# Minibinder substitutions against a jacalin-type lectin domain-containing protein

Target, a jacalin-type lectin domain-containing protein from leotiomyceta (possibly a single domain): MVKKGTAVGGNGGGPFELSHGNTPVEQVDVWYGSGSGAPVEKYTVLKGIRVRWAGGDLSRPAGSCPQGEQERILHTSFDFDRNGNDPLDWMDIYGSASRADSLRLVTRREKDYFEAGGIGGTKTAQHGEGRKLCGFYGRAGDDIDQLGAIFSD

Starting binder: MSRRERIVKRLLKFVRMNIARVKALKEAGEDEKLLAEFKSRLEKEVAVAREVAREHPEFTYVNEVIKEAEKALE

The predicted pose of the binder on its target:
């Protein structure tokens, strides 16, 4: 069964869902930088997200995911254990009623900690109820306007 | 450097960044709600670091960073 975490952010942009059946996410790529347009440009926000699933399939990009170095857009990635032996322990998404600013996560066994995005906003925990991270959903345009996690058995 | 040590050092990179943010917010003295928020973030990171220190006592430098964080949280 699929479980969606509570989405963080607003109603800008258009809807997206990055999922591949029940296949767990193996890599998360995150882009972040100054928001697009006033008043969001004063914040560092999530601008793009892409995943690779176990087995190697790549998602389409959501938001802005430039391939090369871009002024004021930073890219970072996180790799889960290839064998699935160190799954997500918790993930928090930070934002406001109109922004998705950052995410934080840690893995269960090795405590591999990852953080990407800006320092603003308030936390919404993503509750998988024992399920594995299998994707993300939300709304995006030039920025990630809204973001939630997808979990599956 | 081993994979485990790389993971530990990544954690400590983020802990140190948040120590610096908490110290800067304390020094500025202007936004008690933001300071409380970042102290809460740092406390959660320190909890992870304490688990690492318990499980991997060979990485003694983890204890040093925990002590620095605890001082910042005072």
């Amino acid at each position: 069964m699929v479980k969606k975490g509570t989405a963080v952010g607003g109603n800008g942009g258009g809807p997206f869902e990055l999922s591949h059946g029940n296949t767990p996410v193996e890599q998360v790529d995150v882009w972040y930088g100054s928001g697009s347009g006033a008043p969001v440009e004063k914040y560092t926000v999530l601008k793009g997200i892409r995943v690779r699933w176990a087995g190697g399939d790549l998602s389409r990009p959501a938001g802005s995911c430039p391939q090369g170095e871009q002024e004021r857009i930073l890219h970072t990635s996180f790799d889960f254990d290839r064998n699935g032996n160190d799954p997500l322990d918790w993930m928090d998404i930070y934002g406001s009623a109109s922004r998705a600013d950052s995410l934080r996560l840690v893995t269960r066994r090795e405590k591999d900690y990852f953080e990407a995005g800006g320092i603003g906003g308030t936390k919404t925990a993503q509750h998988g109820e024992g399920r594995k991270l299998c994707g993300f959903y939300g709304r995006a345009g030039d920025d990630i306007d809204q973001l939630g996690a997808i979990f599956s058995d | 450097m081993s994979r485990r040590e790389r993971i530990v050092k990544r954690l400590l990179k983020f802990v140190r960044m948040n120590i610096a943010r908490v110290k800067a917010l304390k020094e500025a003295g202007e936004d008690e709600k933001l300071l409380a928020e970042f102290k809460s973030r740092l406390e959660k990171e320190v909890a992870v670091a304490r688990e690492v220190a318990r499980e991997h006592p060979e990485f003694t430098y983890v204890n040093e960073v925990i002590k620095e964080a605890e001082k910042a949280l005072e």

All structures and outcomes here were computed from predicted interfaces rather than measured.

1. Binder substitutions R4→A, K44→R and V52→I: predicted binding deteriorated sharply versus the starting design, which remained the reference (the best design so far). R4 and K44 had formed salt bridges with target E110 and D92, and V52 had rested against target K111. The mutant could not be placed reliably, so the cause was unresolved.

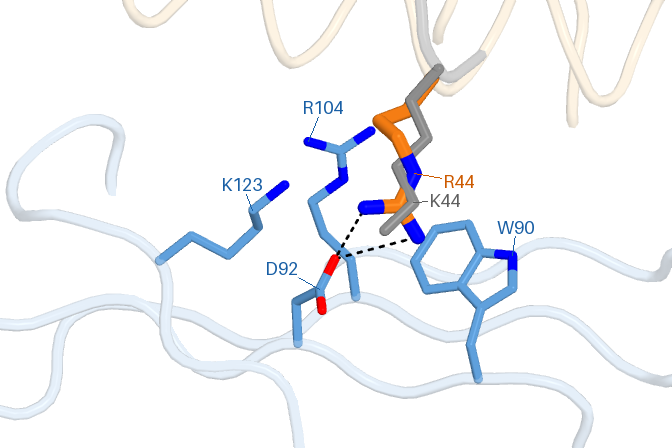
K44→R near target W90, D92, R104 and K123, with the old side chain gray, the new one orange and target residues blue. Only one of the repeated predictions is pictured each time, with dashes for its possible hydrogen bonds; the text follows the consensus of the predictions, so the two can differ.

2. The mutant carrying K44→S, E45→Q and D51 in place of glutamate (E51→D) far outperformed the reference in predicted binding and replaced it. S44 traded the salt bridge to target D92 for a hydrogen bond to target R104, and removed a positive charge near target K123. Q45 gave up a bridge to target R104 but kept the hydrogen bond to target Y113, without a negative charge beside target E115. D51 still touched target K111, without a bridge. Relief of like-charge repulsion may have outweighed the lost ion pairs, though no substitution was isolated.

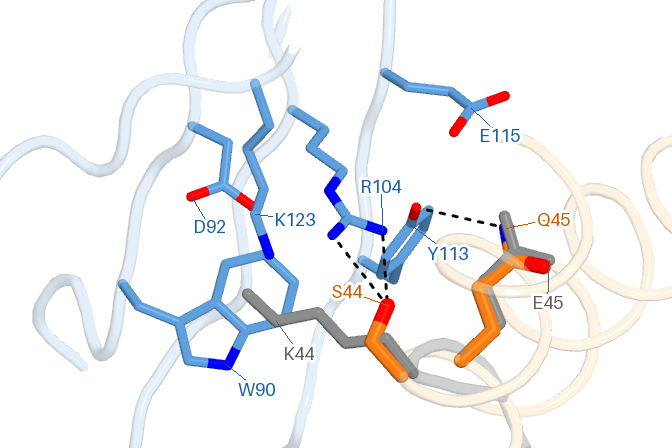
E45→Q and K44→S near target D92, R104, Y113, E115 and K123.

3. For R10→A, L11→F and R21→D, the prediction was, in short, much worse, with no dependable binding mode. The substitutions removed arginine salt bridges to target D112 and E115 and enlarged the side chain facing target Y113. This acidic stretch may have been poorly matched by the less positive helix.

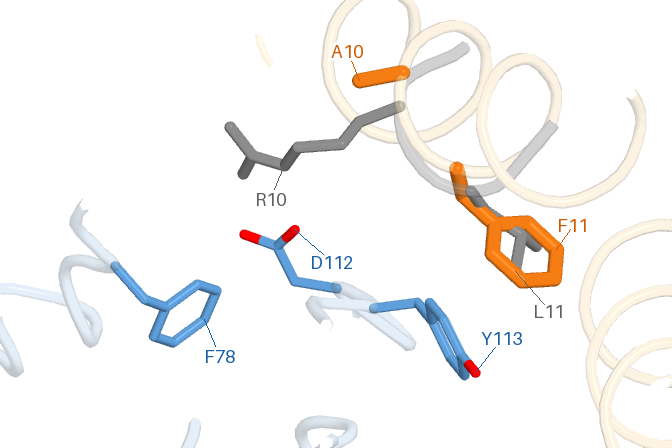
R10→A and L11→F, overlaid on the earlier pose, near target F78, D112 and Y113.

4. R3→I, Q45→H and E55→Y left a far weaker predicted binder. H45 hydrogen-bonded to target E115 but lost glutamine's hydrogen bond and packing with target Y113. I3 made no lasting contact, while Y55 reached target K111. The new contacts perhaps failed to offset the looser hold on target Y113.

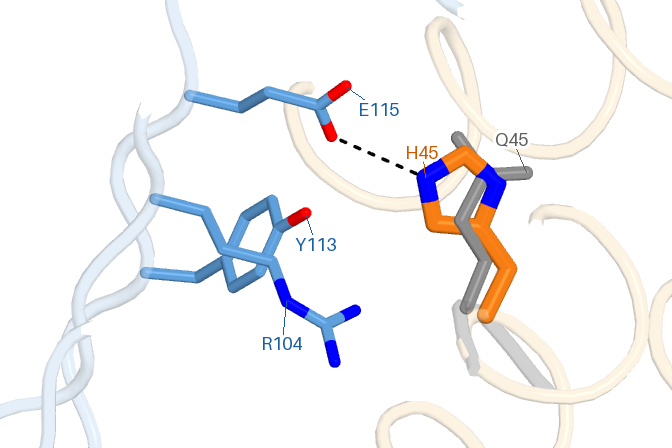
Q45→H near target R104, Y113 and E115, with the old binder overlaid on the new pose.

5. As a result of I7→V, R10→A and R41→E, much predicted affinity was lost. I7 had lain against target E110 and D112, R10 had paired with that same D112, and R41 had leaned on target Y94. Any of these may have mattered, but the mutant's placement was too uncertain to tell.

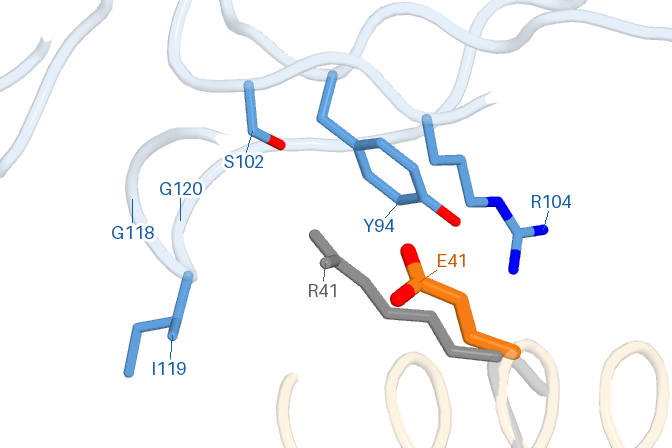
R41→E, overlaid on the earlier pose, near target Y94, S102, R104 and I119.

6. R21→E, L34→Q and D51→E: modelled binding deteriorated versus the reference. E51 restored the salt bridge with target K111, but E21 lost the one with target E115, and Q34 lost a glancing contact with target I119. The charge reversal at binder position 21 plausibly cost more than the restored bridge returned.

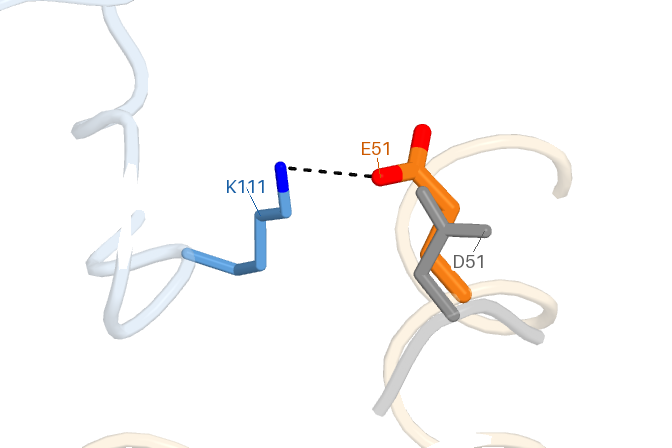
D51→E beside target K111.

7. The mutant with L11→E, F38→V and V52→A fell far below the reference in predicted binding. E11 and V38 still met target Y113 and I119, respectively, but A52 no longer held target K111. The binder shifted, breaking R4's salt bridge to target E110 and Q45's hydrogen bond to target Y113. A carboxylate against an aromatic ring, together with smaller hydrophobic side chains, may have unsettled the fit.

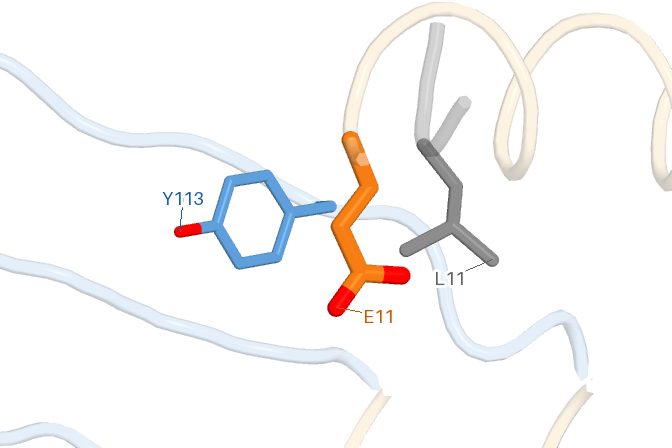
L11→E beside target Y113.

8. The computed verdict on F14→H, R21→Y and E37→T was much worse. H14 kept target Y113 and E115 but lost target F114, and Y21 gave up the bridge to target E115. T37 left target Y94 and only grazed target G121. Several small losses may have added up.

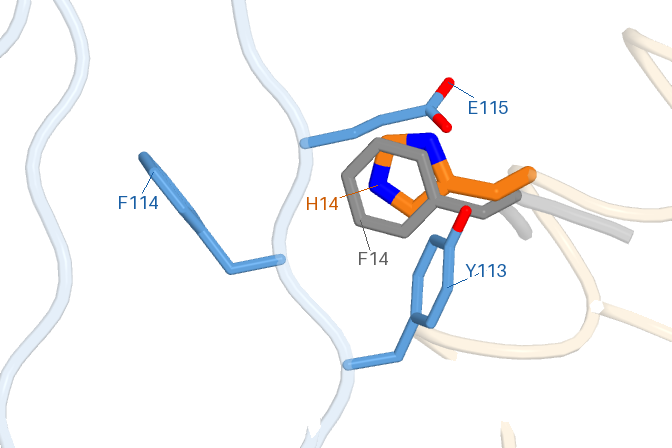
F14→H near target Y113, F114 and E115.

9. L34→W, F38→W and R41→N made the binder far weaker in prediction, with no trustworthy pose. L34 had brushed target I119, F38 had packed against it, and R41 had contacted target Y94. Two tryptophans may have been too bulky beside the target's I119 loop.

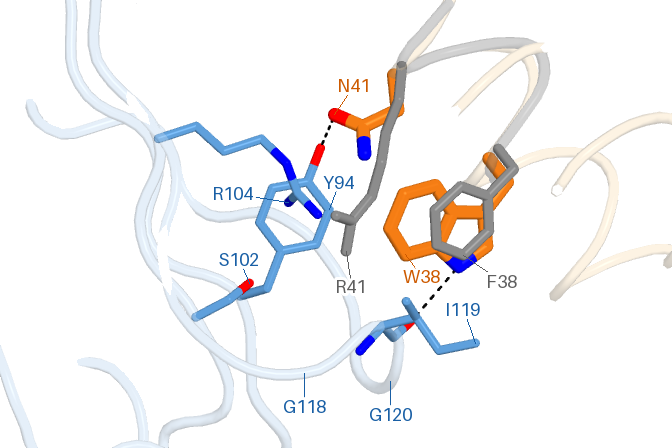
R41→N and F38→W near target Y94, S102, R104 and I119.

10. With R10→M, V48→D and D51→Y, expected affinity dropped steeply, and no reliable complex emerged. Methionine could not reproduce R10's salt bridge to target D112, and aspartate put a charge where V48 had nestled against target V106 and K111. Either could have hurt, as could the larger side chain at binder position 51.

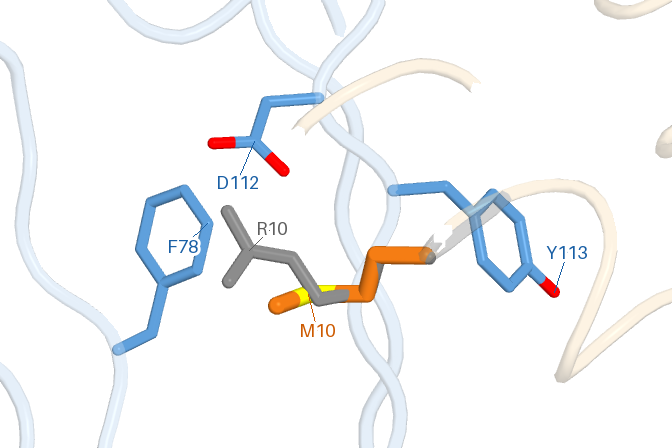
R10→M, overlaid on the earlier pose, near target F78, D112 and Y113.

11. F14→L, R41→W and V48→Y: predicted binding deteriorated greatly. The mutant lacked the ring that had covered target Y113, F114 and E115, and added large rings where R41 had met target Y94 and V48 had met target V106 and K111. Crowding was a possible cause, but the uncertain pose could not confirm it.

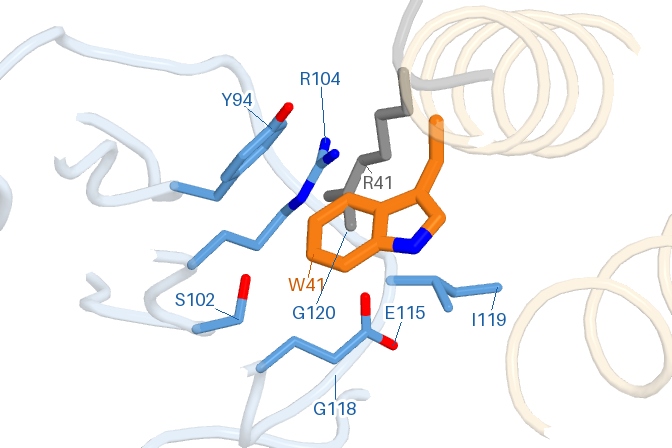
R41→W near target Y94, S102, R104, E115 and I119.

12. The binder carrying F14→H, Q45→E and D51→E greatly underperformed the reference in predicted binding and had no well-defined placement. Two substitutions restored starting residues, while the third altered the ring against target Y113. Renewed repulsion between binder E45 and target E115 would fit mutant 2, but was not tested alone.

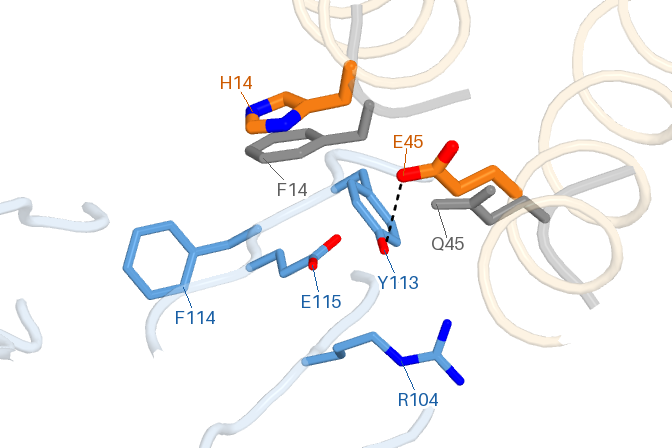
F14→H and Q45→E near target R104, Y113, F114 and E115.

13. In brief, R10→L, E37→K and V52→S were predicted to be far worse. The old residues had supplied a salt bridge to target D112 and packing against target Y94 and K111. No credible new contacts could be assigned, although a large loss again accompanied the removal of binder R10.

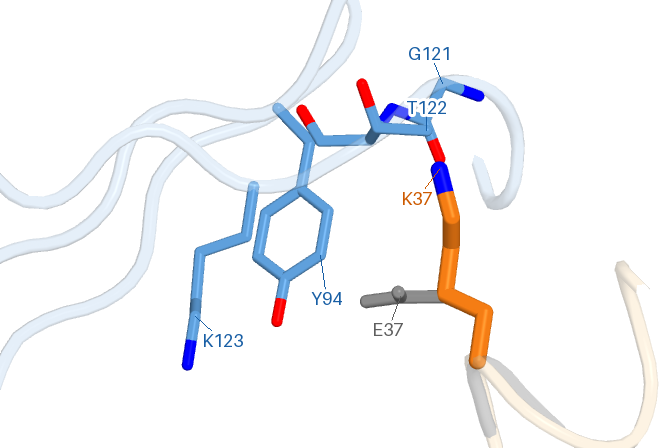
E37→K, overlaid on the earlier pose, near target Y94, G121, T122 and K123.

14. F14→H, M17→K and F38→N left a stronger predicted binder, which became the reference. N38 replaced packing against target I119 with a hydrogen bond to its backbone, chemistry that suits an amide beside a loop. Binder L34 now packed against target I119, E37 met target T122, and R41 hydrogen-bonded to target S102. H14 kept target Y113 and E115, and binder position 17 made no stable contact before or after. Since F14→H also appeared in mutants 8 and 12, the changes around N38 seemed the likelier source of the gain, though this was not isolated.

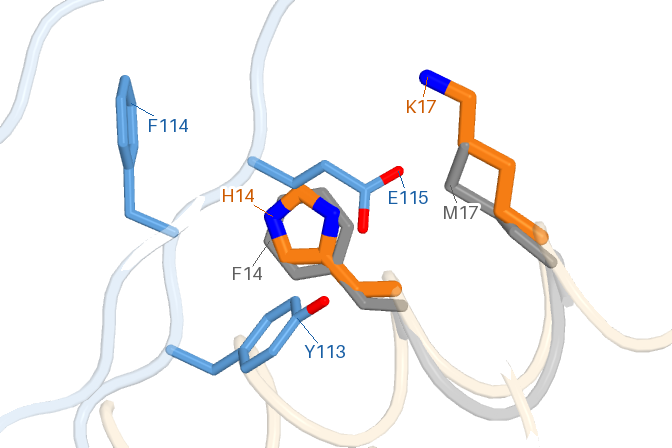
F14→H and M17→K, with target Y113, F114 and E115.

15. After R21→Y, S40→D and V52→I, predicted affinity was about the same, and the reference was retained. Y21 stayed against target I119 but lost the bridge to target E115, D40 gained one with target K123, and I52 still met target K111. Gains and losses may have cancelled. R21→Y and V52→I, seen earlier in mutants 8 and 1, were tolerated in this setting.

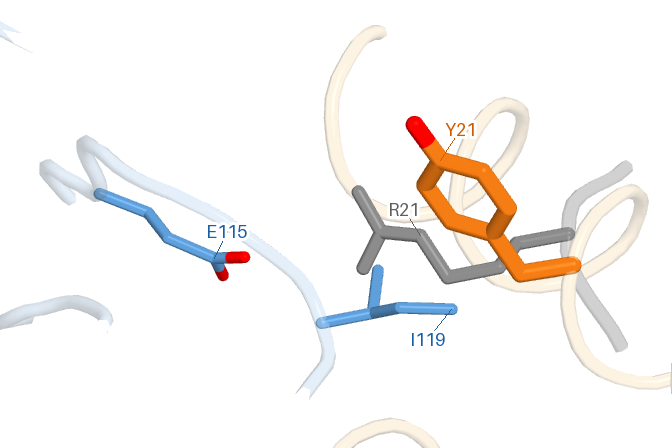
R21→Y near target E115 and I119.

16. H14→I, L34→T and E37→Q: computed binding deteriorated sharply versus the reference. I14 kept the packing against target Y113 and E115, but T34 lost target I119, and Q37 only skimmed target G121 and T122. A looser grip around that loop, or loss of the ring at binder position 14, could have contributed.

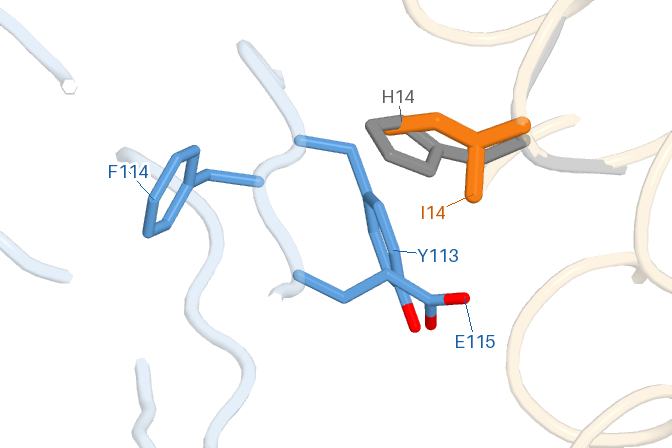
H14→I near target Y113, F114 and E115.

17. The mutant bearing R10→Y, H14→R and E37→D trailed far behind the reference in predicted binding. Y10 exchanged the bridge to target D112 for a hydrogen bond to the backbone of target E115, R14 paired with that glutamate's side chain, and D37 lost target T122. The binder shifted, breaking R21's bridge to target E115 and L34's packing against target I119. The new polar contacts apparently did not compensate.

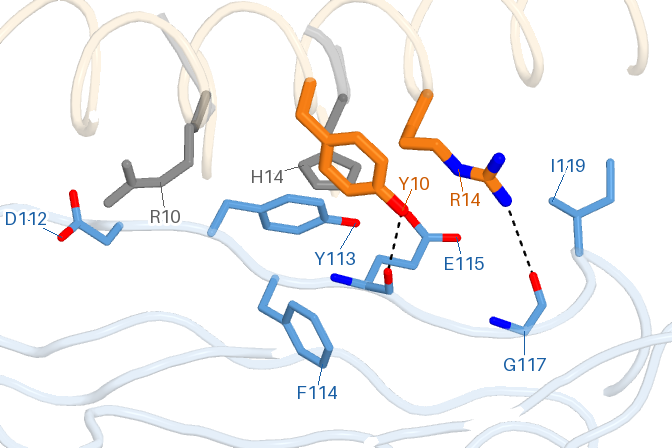
H14→R and R10→Y near target D112, Y113, E115 and G117.

Mutant 14 was the best design overall, with a confidently modelled interface and far better predicted binding than the start. It carried K44→S, E45→Q, E51→D, F14→H, M17→K and F38→N.

Final binder: MSRRERIVKRLLKHVRKNIARVKALKEAGEDEKLLAENKSRLESQVAVARDVAREHPEFTYVNEVIKEAEKALE

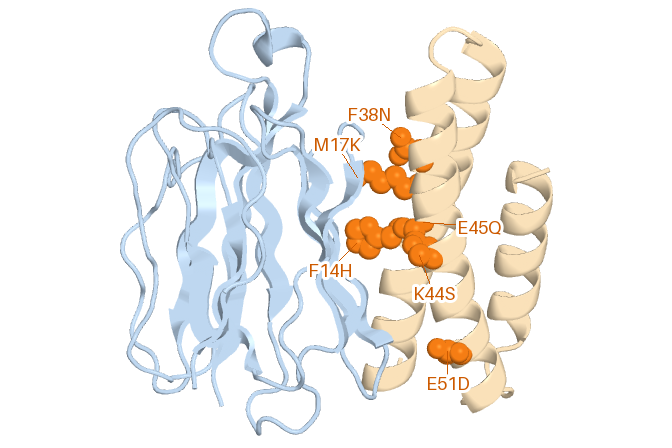
The whole final complex, with the target pale blue, the binder pale orange and side chains that differ from the start as orange spheres.

On the binder's first helix, the predictions favored arginines facing the target's acidic residues: R3 to D81, R4 to E110, R10 to D112 and R21 to E115. Every mutant lacking R10 fared far worse, whereas R21 was replaceable in one setting. They also favored hydrophobic I7 and L11, with a ring, histidine or phenylalanine, at binder position 14 against target Y113.

On the second helix, the predictions favored neutral hydrogen-bonding side chains: N38 to the backbone of target I119, S44 to target R104, and Q45 to target Y113 and E115. Around these, L34 packed against target I119, E37 against target T122, R41 against target Y94, and compact hydrophobic residues at 48 and 52 against target K111. They disfavored mutants with acids at binder positions 11, 21, 41, 45 or 48, tryptophans at 34, 38 or 41, or very small residues at 52. Because substitutions always came in groups, each of these preferences remained an inference.